Researcher: The target is a nuclear transport factor 2 family protein from Hyphomicrobiales.

Target sequence: MMPDRKRVESLVQHTVEGRLIEALETFYHEDVVMQENNLPPRIGLAASIERQKMAKAAAMEIHEIKAASVLIDGDRAAIEWHAEWTLPNGTRVRIEEVALQTWKGDRIIHERFFYDMSPLIGAGIEPQ

Starting minibinder: MSEEDRRLLLRFKTTFAAFFGDYPLEEYEAGLRRLEPKRGELSPADQEFLRVLRAYLEEMRAAAAR

Structure prediction before any mutation:
């Protein structure tokens, strides 16, 4: 029923090490739904993998990725991420967010990220 | 490649590197149509970025159709 804590921690380790495409392939269902705040959700793992390949190809400088908290309750997990990077336009941004996950077996079927957009707006990034 | 083209490519790269702000698809599709004929003028890294951008847009449209 509950996601195994060791499996959630393995996802965290993949992410901290920058193995993001591998993490998607290992820990997510093919039909996963991923959503940023209240933006329209991204449906399916293939779309999320292609998004991650594009972000990787954009070339940025990562200063920190860390899981400040990992909470597990039932089939849900919440990870508090702290990330800081320099965008291709030279702007340095810091985001502290919560990733709320629903697990089905040993893979995530739904993940929604919650965070303050203010640092991105100041960097000239505006979501729809 | 014009300065306007360079700024467009940088804006696309910056938006997708920000992890969150890759909306709206129509703007990126128009930009791809503008930049793709000039692919030979781009560095190998920027050519790869356009390739993965096209793949992403195709997948987003396909997923929406399902």
């Amino acid at each position: 029923m509950m996601p195994d804590r060791k499996r959630v921690e393995s996802l965290v380790q993949h992410t901290v090490e920058g193995r993001l495409i591998e993490a998607l392939e290992t820990f997510y269902h093919e039909d996963v739904v991923m959503q940023e705040n209240n933006l329209p959700p991204r449906i399916g793992l293939a779309a999320s993998i292609e998004r991650q390949k594009m972000a990787k190809a954009a070339a940025m400088e990562i200063h920190e990725i860390k899981a400040a908290s990992v909470l597990i309750d039932g089939d849900r997990a919440a990870i508090e991420w702290h990330a800081e990077w320099t965008l291709p336009n030279g702007t340095r941004v810091r985001i502290e967010e919560v990733a709320l996950q629903t697990w089905k077996g040993d893979r995530i079927i739904h993940e929604r990220f919650f965070y303050d957009m203010s640092p991105l707006i100041g960097a000239g990034i505006e979501p729809q | 490649m014009s300065e306007e083209d360079r700024r467009l490519l940088l804006r696309f790269k910056t938006t997708f590197a920000a992890f969150f702000g890759d909306y709206p698809l129509e703007e990126y599709e128009a930009g791809l149509r503008r930049l793709e004929p000039k692919r030979g003028e781009l560095s190998p890294a920027d050519q790869e970025f356009l390739r993965v951008l096209r793949a992403y847009l195709e997948e987003m449209r396909a997923a929406a159709a399902r």

Modeller: Every structure and change in binding discussed here is a computational prediction, not an experimental observation.

Researcher: What happens if the binder takes T to I at position 14, A to V at position 18 and F to L at position 49?

Modeller: Predicted binding is weaker. In the first helix, I14 lacks the hydroxyl of T14 and loses its hydrogen bond to the target's N89 backbone, while V18 reaches beyond I125 to W85, L87 and L120. In the third helix, the smaller L49 keeps the target's A57 but lets go of M54 and A58. No single swap can be blamed, and the starting design remains the baseline.

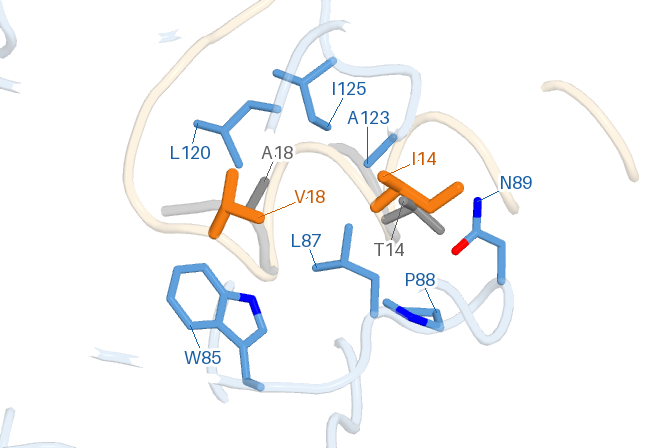
The swaps at binder positions 14 and 18 near target W85, L87, N89 and I125, with old side chains gray, new ones orange and target residues blue. Only one of the repeated predictions is pictured each time, with dashes for its possible hydrogen bonds; only those that persist from model to model count as bonds in the text.

Researcher: What about D to P at position 22?

Modeller: Predicted binding is about the same. D22, in a binder loop, forms a salt bridge with the target's R42, whereas proline makes no lasting contact. That charge pair seems to contribute little overall. The baseline keeps D22.

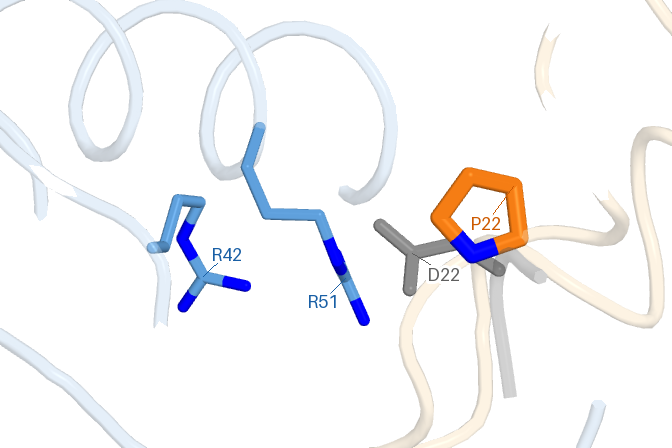
D to P at binder position 22, with target R42 and R51.

Researcher: And R to E at position 7, L to F at position 10 and A to E at position 63?

Modeller: This variant is predicted to bind more weakly, so it is dropped. In the baseline, L10 rests against the target's P88 and N89, A63 grazes its I43, and R7 has no stable partner. The variant cannot be placed reliably on the target, so the effects of the added ring and negative charges are unclear.

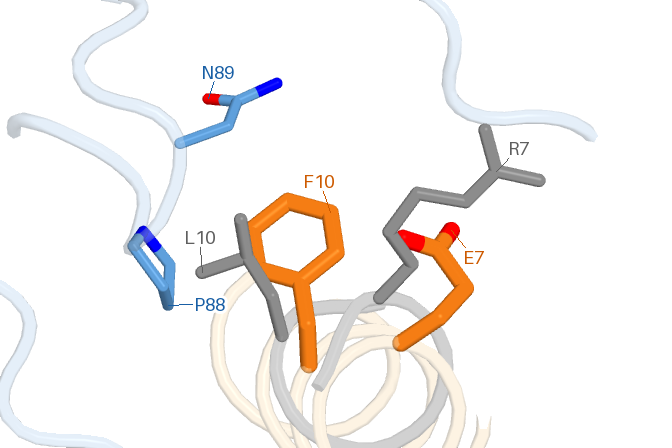
R to E at binder position 7 and L to F at position 10, with target P88 and N89.

Researcher: How about L to H at position 10, T to H at position 14 and E to L at position 59?

Modeller: Predicted binding is far weaker, and the baseline stands. The binder's L10 and T14 normally sit against the target loop around N89, and E59 against the helical A46 and A47. Polar histidine rings may fit that loop poorly, but the variant's placement is too uncertain to tell which swap matters.

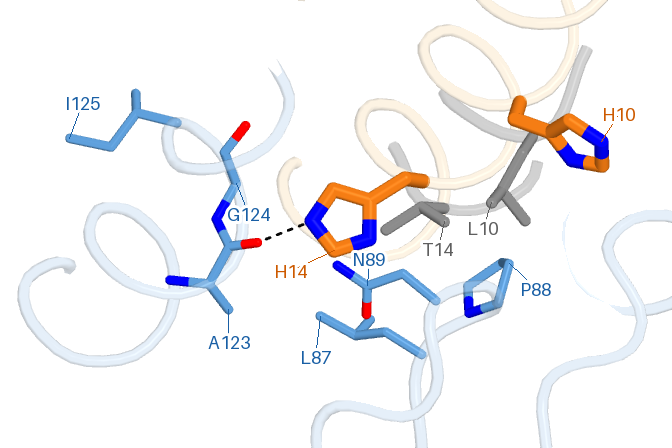
Histidine swaps at binder positions 10 and 14, with target L87, P88, N89 and I125.

Researcher: What does F to I at position 16 do?

Modeller: It is predicted to bind more tightly and becomes the baseline. Like phenylalanine, this first-helix isoleucine touches the target's R51 and M54 and hydrogen-bonds to R51 through its backbone, but it also reaches A55. The binder's G21 gains a backbone hydrogen bond to R51 too. A compact, branched side chain may settle against this target helix more easily than a ring.

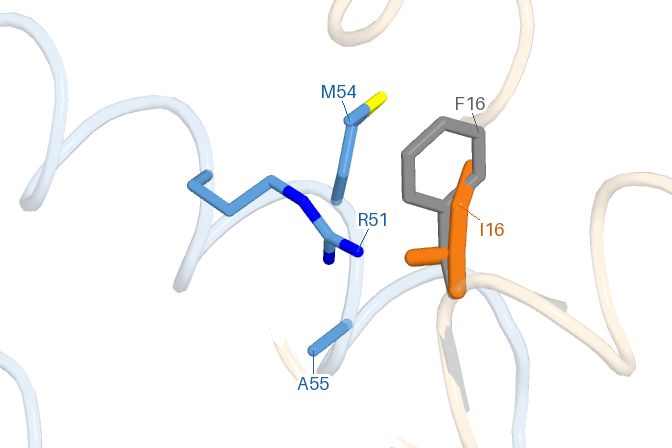
F to I at binder position 16, with target R51, M54 and A55.

Researcher: With I16 in place, what about D to P at position 22?

Modeller: Predicted binding hardly changes. D22 now pairs with both R42 and R51 on the target, and proline trades those salt bridges for nonpolar contact with M54. The binder's F19 and Y23 gain contacts while I16 loses some, so the changes may cancel. The swap is not kept.

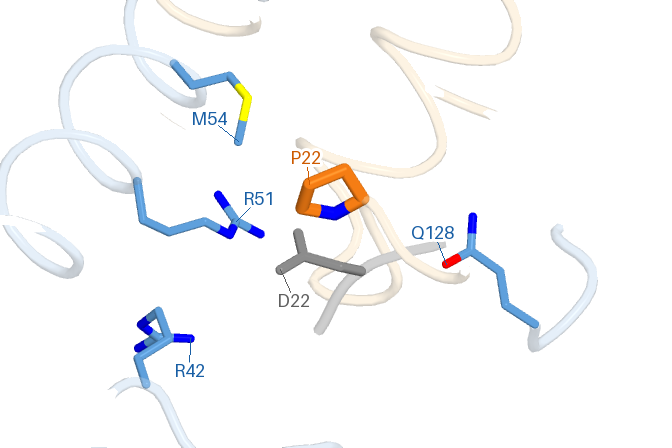
D to P at binder position 22, with target R42, R51 and M54.

Researcher: And T to V at position 14?

Modeller: Predicted binding stays level, as does the baseline. Valine has roughly threonine's shape without the hydroxyl. It gives up the hydrogen bond to the target's N89 backbone and the contact with L87, but touches P88, N89 and I125. That hydrogen bond therefore looks dispensable when a small side chain fills the space.

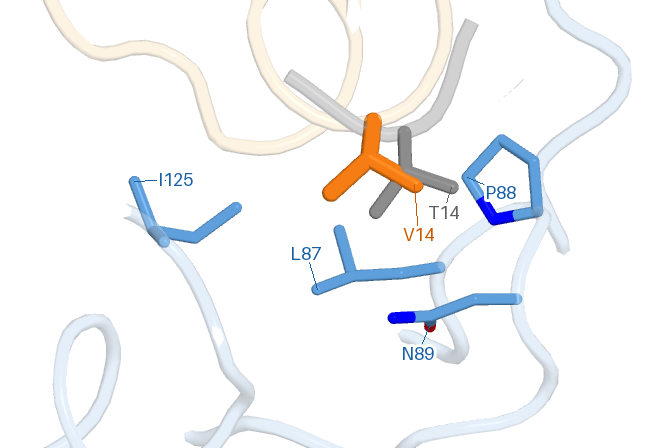
T to V at binder position 14, with target L87, P88, N89 and I125.

Researcher: Suppose we combine K to R at position 13, F to S at position 19 and A to Q at position 63?

Modeller: The variant is predicted to bind about as tightly as the baseline, and is not adopted. R13 and Q63 add hydrogen bonds to the target backbone at A58 and I43, respectively. In the binder's loop, S19 gives up phenylalanine's hydrophobic contacts with L39, L120 and I125 and its backbone hydrogen bond to R51. These effects may offset one another, or each may be small.

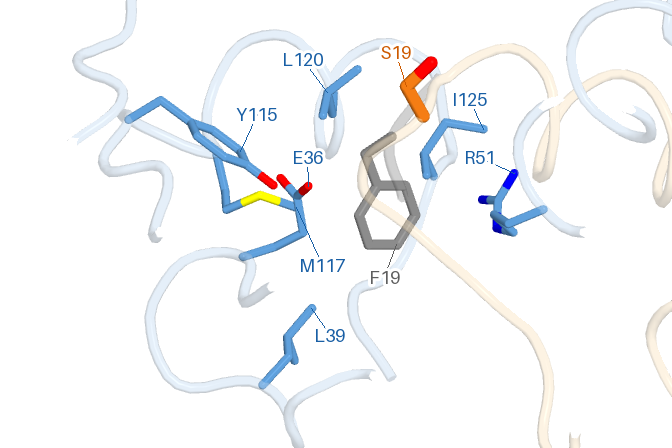
F to S at binder position 19, with target L39, R51, L120 and I125.

Researcher: What about F to G at position 20, D to P at position 22 and A to Q at position 63?

Modeller: Predicted binding is stronger, and all three swaps enter the baseline. F20 lies against the target's E36, R51 and Q52, polar company for a hydrophobic ring, whereas G20 only brushes the surface. P22 exchanges the salt bridges for contact with M54, and Q63 hydrogen-bonds to the I43 backbone. Glycine's flexibility and proline's rigidity might together favor a better loop shape, though no swap can take sole credit.

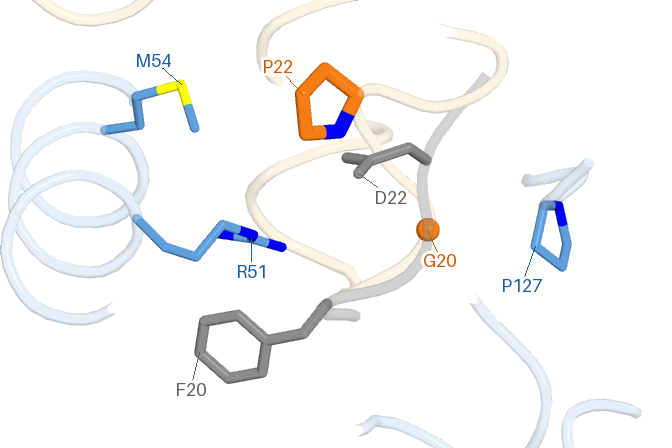
F to G at binder position 20 and D to P at position 22 near target R51 and M54, with the old binder laid onto the new pose.

Researcher: How does L to F at position 10 fare alone?

Modeller: It is predicted to bind far more weakly, so L10 stays. The ring touches the target's P88 and N89 just as leucine does, but the binder's T14 loses its hydrogen bond to N89. Since valine at 14 does without that bond, its loss is an incomplete explanation. The larger ring may disturb how the whole helix sits.

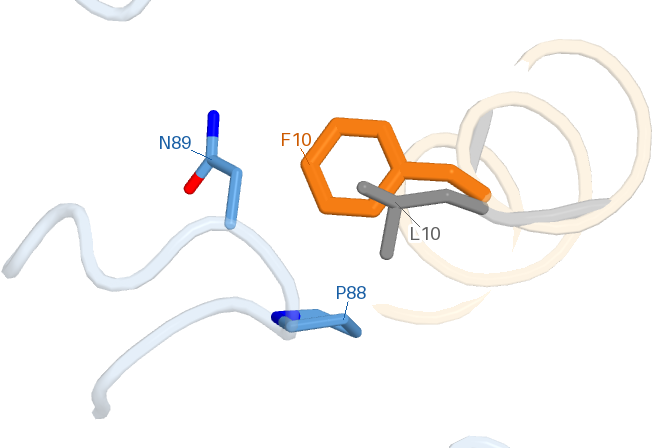
L to F at binder position 10, with target P88 and N89.

Researcher: And K to R at position 13 by itself?

Modeller: Predicted binding is essentially unchanged. Both side chains lie against the target's A58 and P88, and arginine adds hydrogen bonds to the backbone of A57 and A58. Those may be worth little more than the bonds to water they replace. K13 remains.

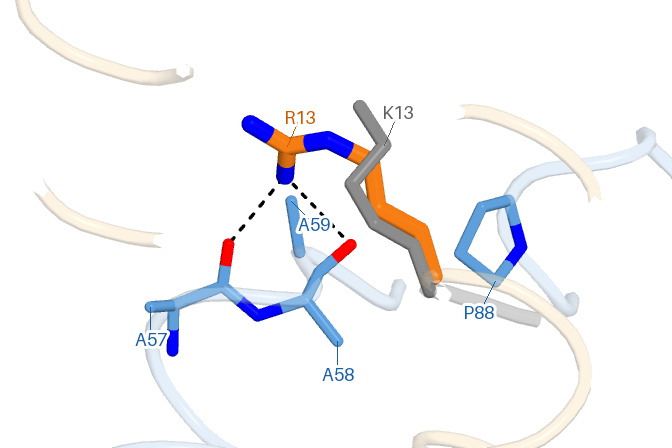
K to R at binder position 13, with target A57, A58 and P88.

Researcher: What of T to Q at position 14, T to M at position 15 and P to D at position 22?

Modeller: Predicted binding is much weaker, and the baseline holds. Q14 keeps the hydrogen bond to the target's N89 backbone and adds another to N89, while M15 only skims the surface near I125. D22 regains salt bridges with R42 and R51 but approaches the like-charged E36, and the binder's I16 loses its backbone bond to R51. Repulsion or crowding could be responsible, but the swaps cannot be separated.

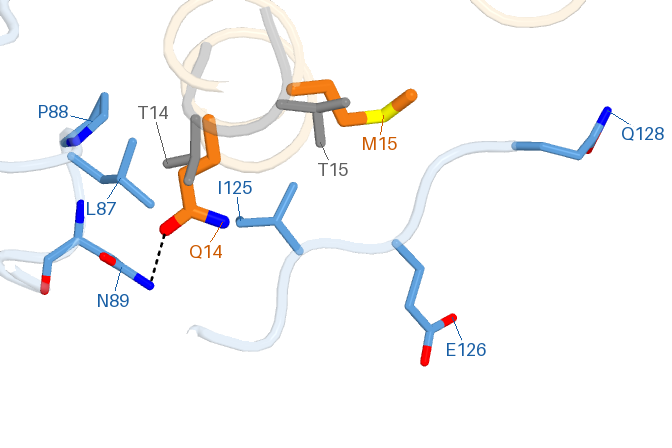
T to Q at binder position 14 and T to M at position 15, with target N89, I125, E126 and Q128.

Researcher: What happens with F to S at position 19 alone?

Modeller: This variant is predicted to bind more tightly and is the new baseline. F19 at this point touches the target's W85 and Y115, while serine makes only glancing contact with R51 and Y115. However, the binder's I16 regains A55, and P22 moves from M54 to L39 and P40. Removing the ring may let the loop settle better. The same swap appeared in a neutral combination earlier, so its benefit may depend on its neighbors.

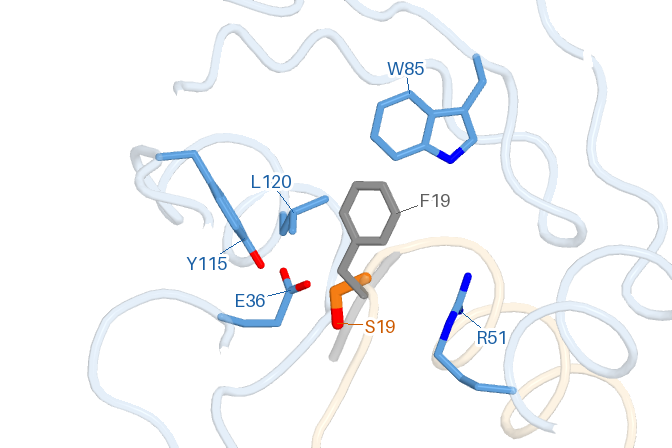
F to S at binder position 19, with target R51, W85 and Y115.

Researcher: With S19 in place, what about K to R at position 13?

Modeller: There is no appreciable change in predicted binding. Arginine again hydrogen-bonds to the target backbone at A57 and A58, and the binder's I16 picks up A58. Either long, positive side chain seems to serve, and the baseline keeps lysine.

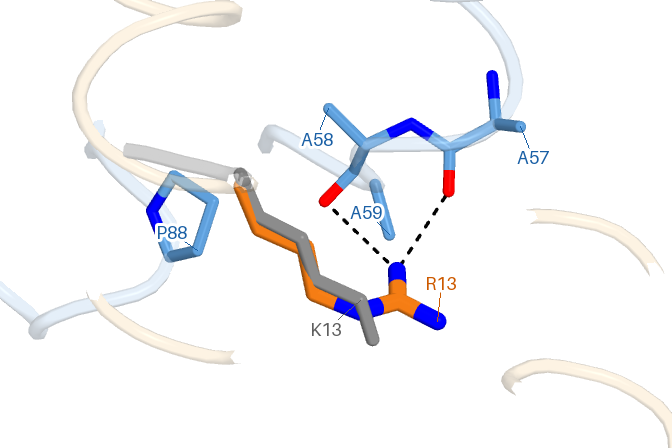
K to R at binder position 13, with target A57, A58 and P88.

Researcher: And Y to F at position 56?

Modeller: Predicted binding is far weaker, so Y56 stays. Both rings extend from the third helix to the target's E50, R51 and M54, and the contacts do not explain the drop. The only chemical difference is the hydroxyl, which may suit those charged neighbors or support the binder's own structure.

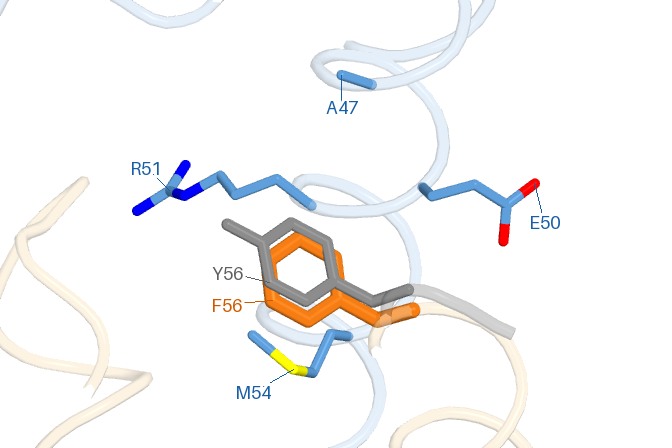
Y to F at binder position 56, with target E50, R51 and M54.

Researcher: How about Y to I at position 23?

Modeller: The variant is predicted to bind more weakly and is set aside. Y23 reaches from the loop to hydrogen-bond with the target's R51 and lie against R51 and M54. Isoleucine, shorter and without a hydroxyl, holds neither. The binder's G20, P22 and P24 also lose contacts, suggesting that tyrosine anchors the loop. A new salt bridge from binder R11 to target E126 evidently does not compensate.

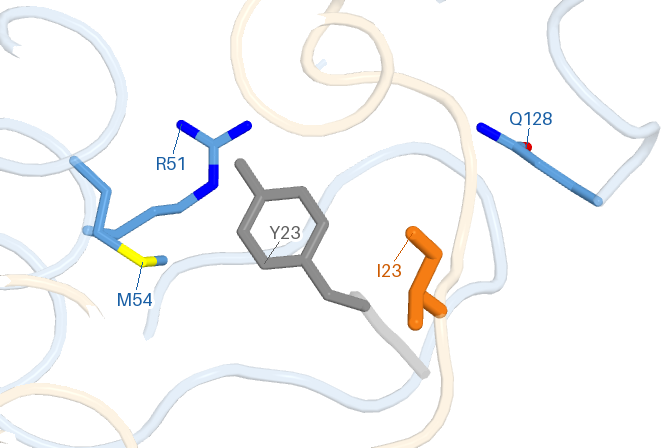
Y to I at binder position 23, with target R51 and M54.

Researcher: And A to V at position 18 on its own?

Modeller: Predicted binding is weaker, so alanine stays. Valine adds the target's W85 and L120 to alanine's contacts with L87 and I125. Yet the binder's A17 loses its backbone hydrogen bond to W85, and I16 slips off A55. The extra bulk probably pushes the helix out of position.

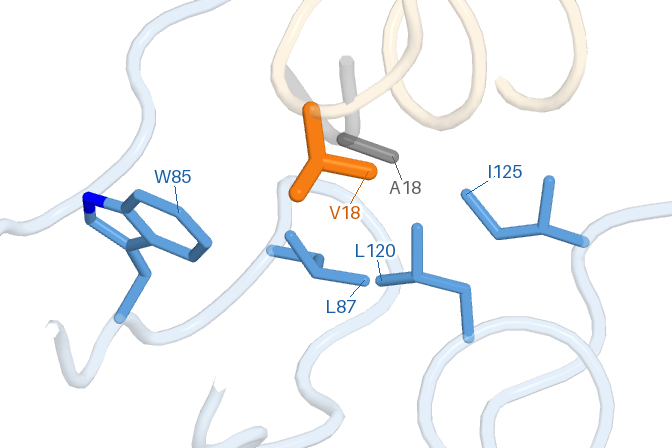
A to V at binder position 18, with target W85, L87, L120 and I125.

Researcher: Which design is best overall, and what does this target want from a binder?

Modeller: The best carries I16, S19, G20, P22 and Q63. It is predicted to bind far more tightly than the starting design, with a confidently modelled interface.

Final sequence: MSEEDRRLLLRFKTTIAASGGPYPLEEYEAGLRRLEPKRGELSPADQEFLRVLRAYLEEMRAQAAR

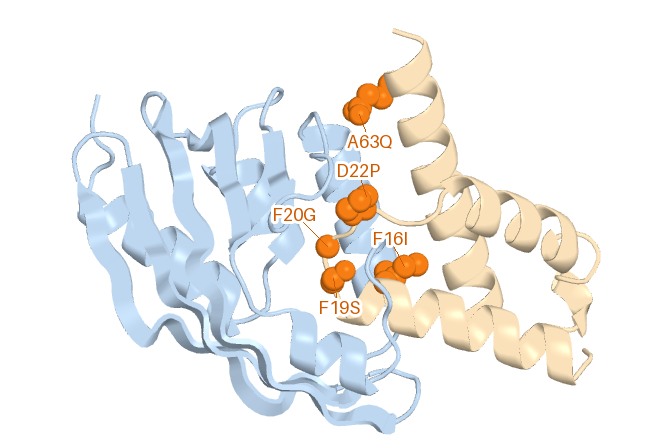
The final complex, with the target pale blue, the binder pale orange and side chains that differ from the start as orange spheres.

Modeller: The predictions favor a first helix that fits closely against the target's W85 to N89 stretch, with leucine at binder position 10, lysine or arginine at 13, small threonine or valine at 14, and alanine at 18 beside A17. Isoleucine at 16 suits the target's M54 and A55.

They also favor tyrosines at binder positions 23 and 56, both against the target's R51 and M54. In the loop, small S19 and G20 with P22 are preferred, though the latter two help only as part of a combination with Q63, which bonds to the target's I43 backbone. The binder's F49, V52 and L53 provide hydrophobic cover along the target helix from M54 to A58, but are not tested individually.

The predictions argue against extra bulk at binder positions 10 and 18, losing either tyrosine, and assuming that an added hydrogen bond or salt bridge will help.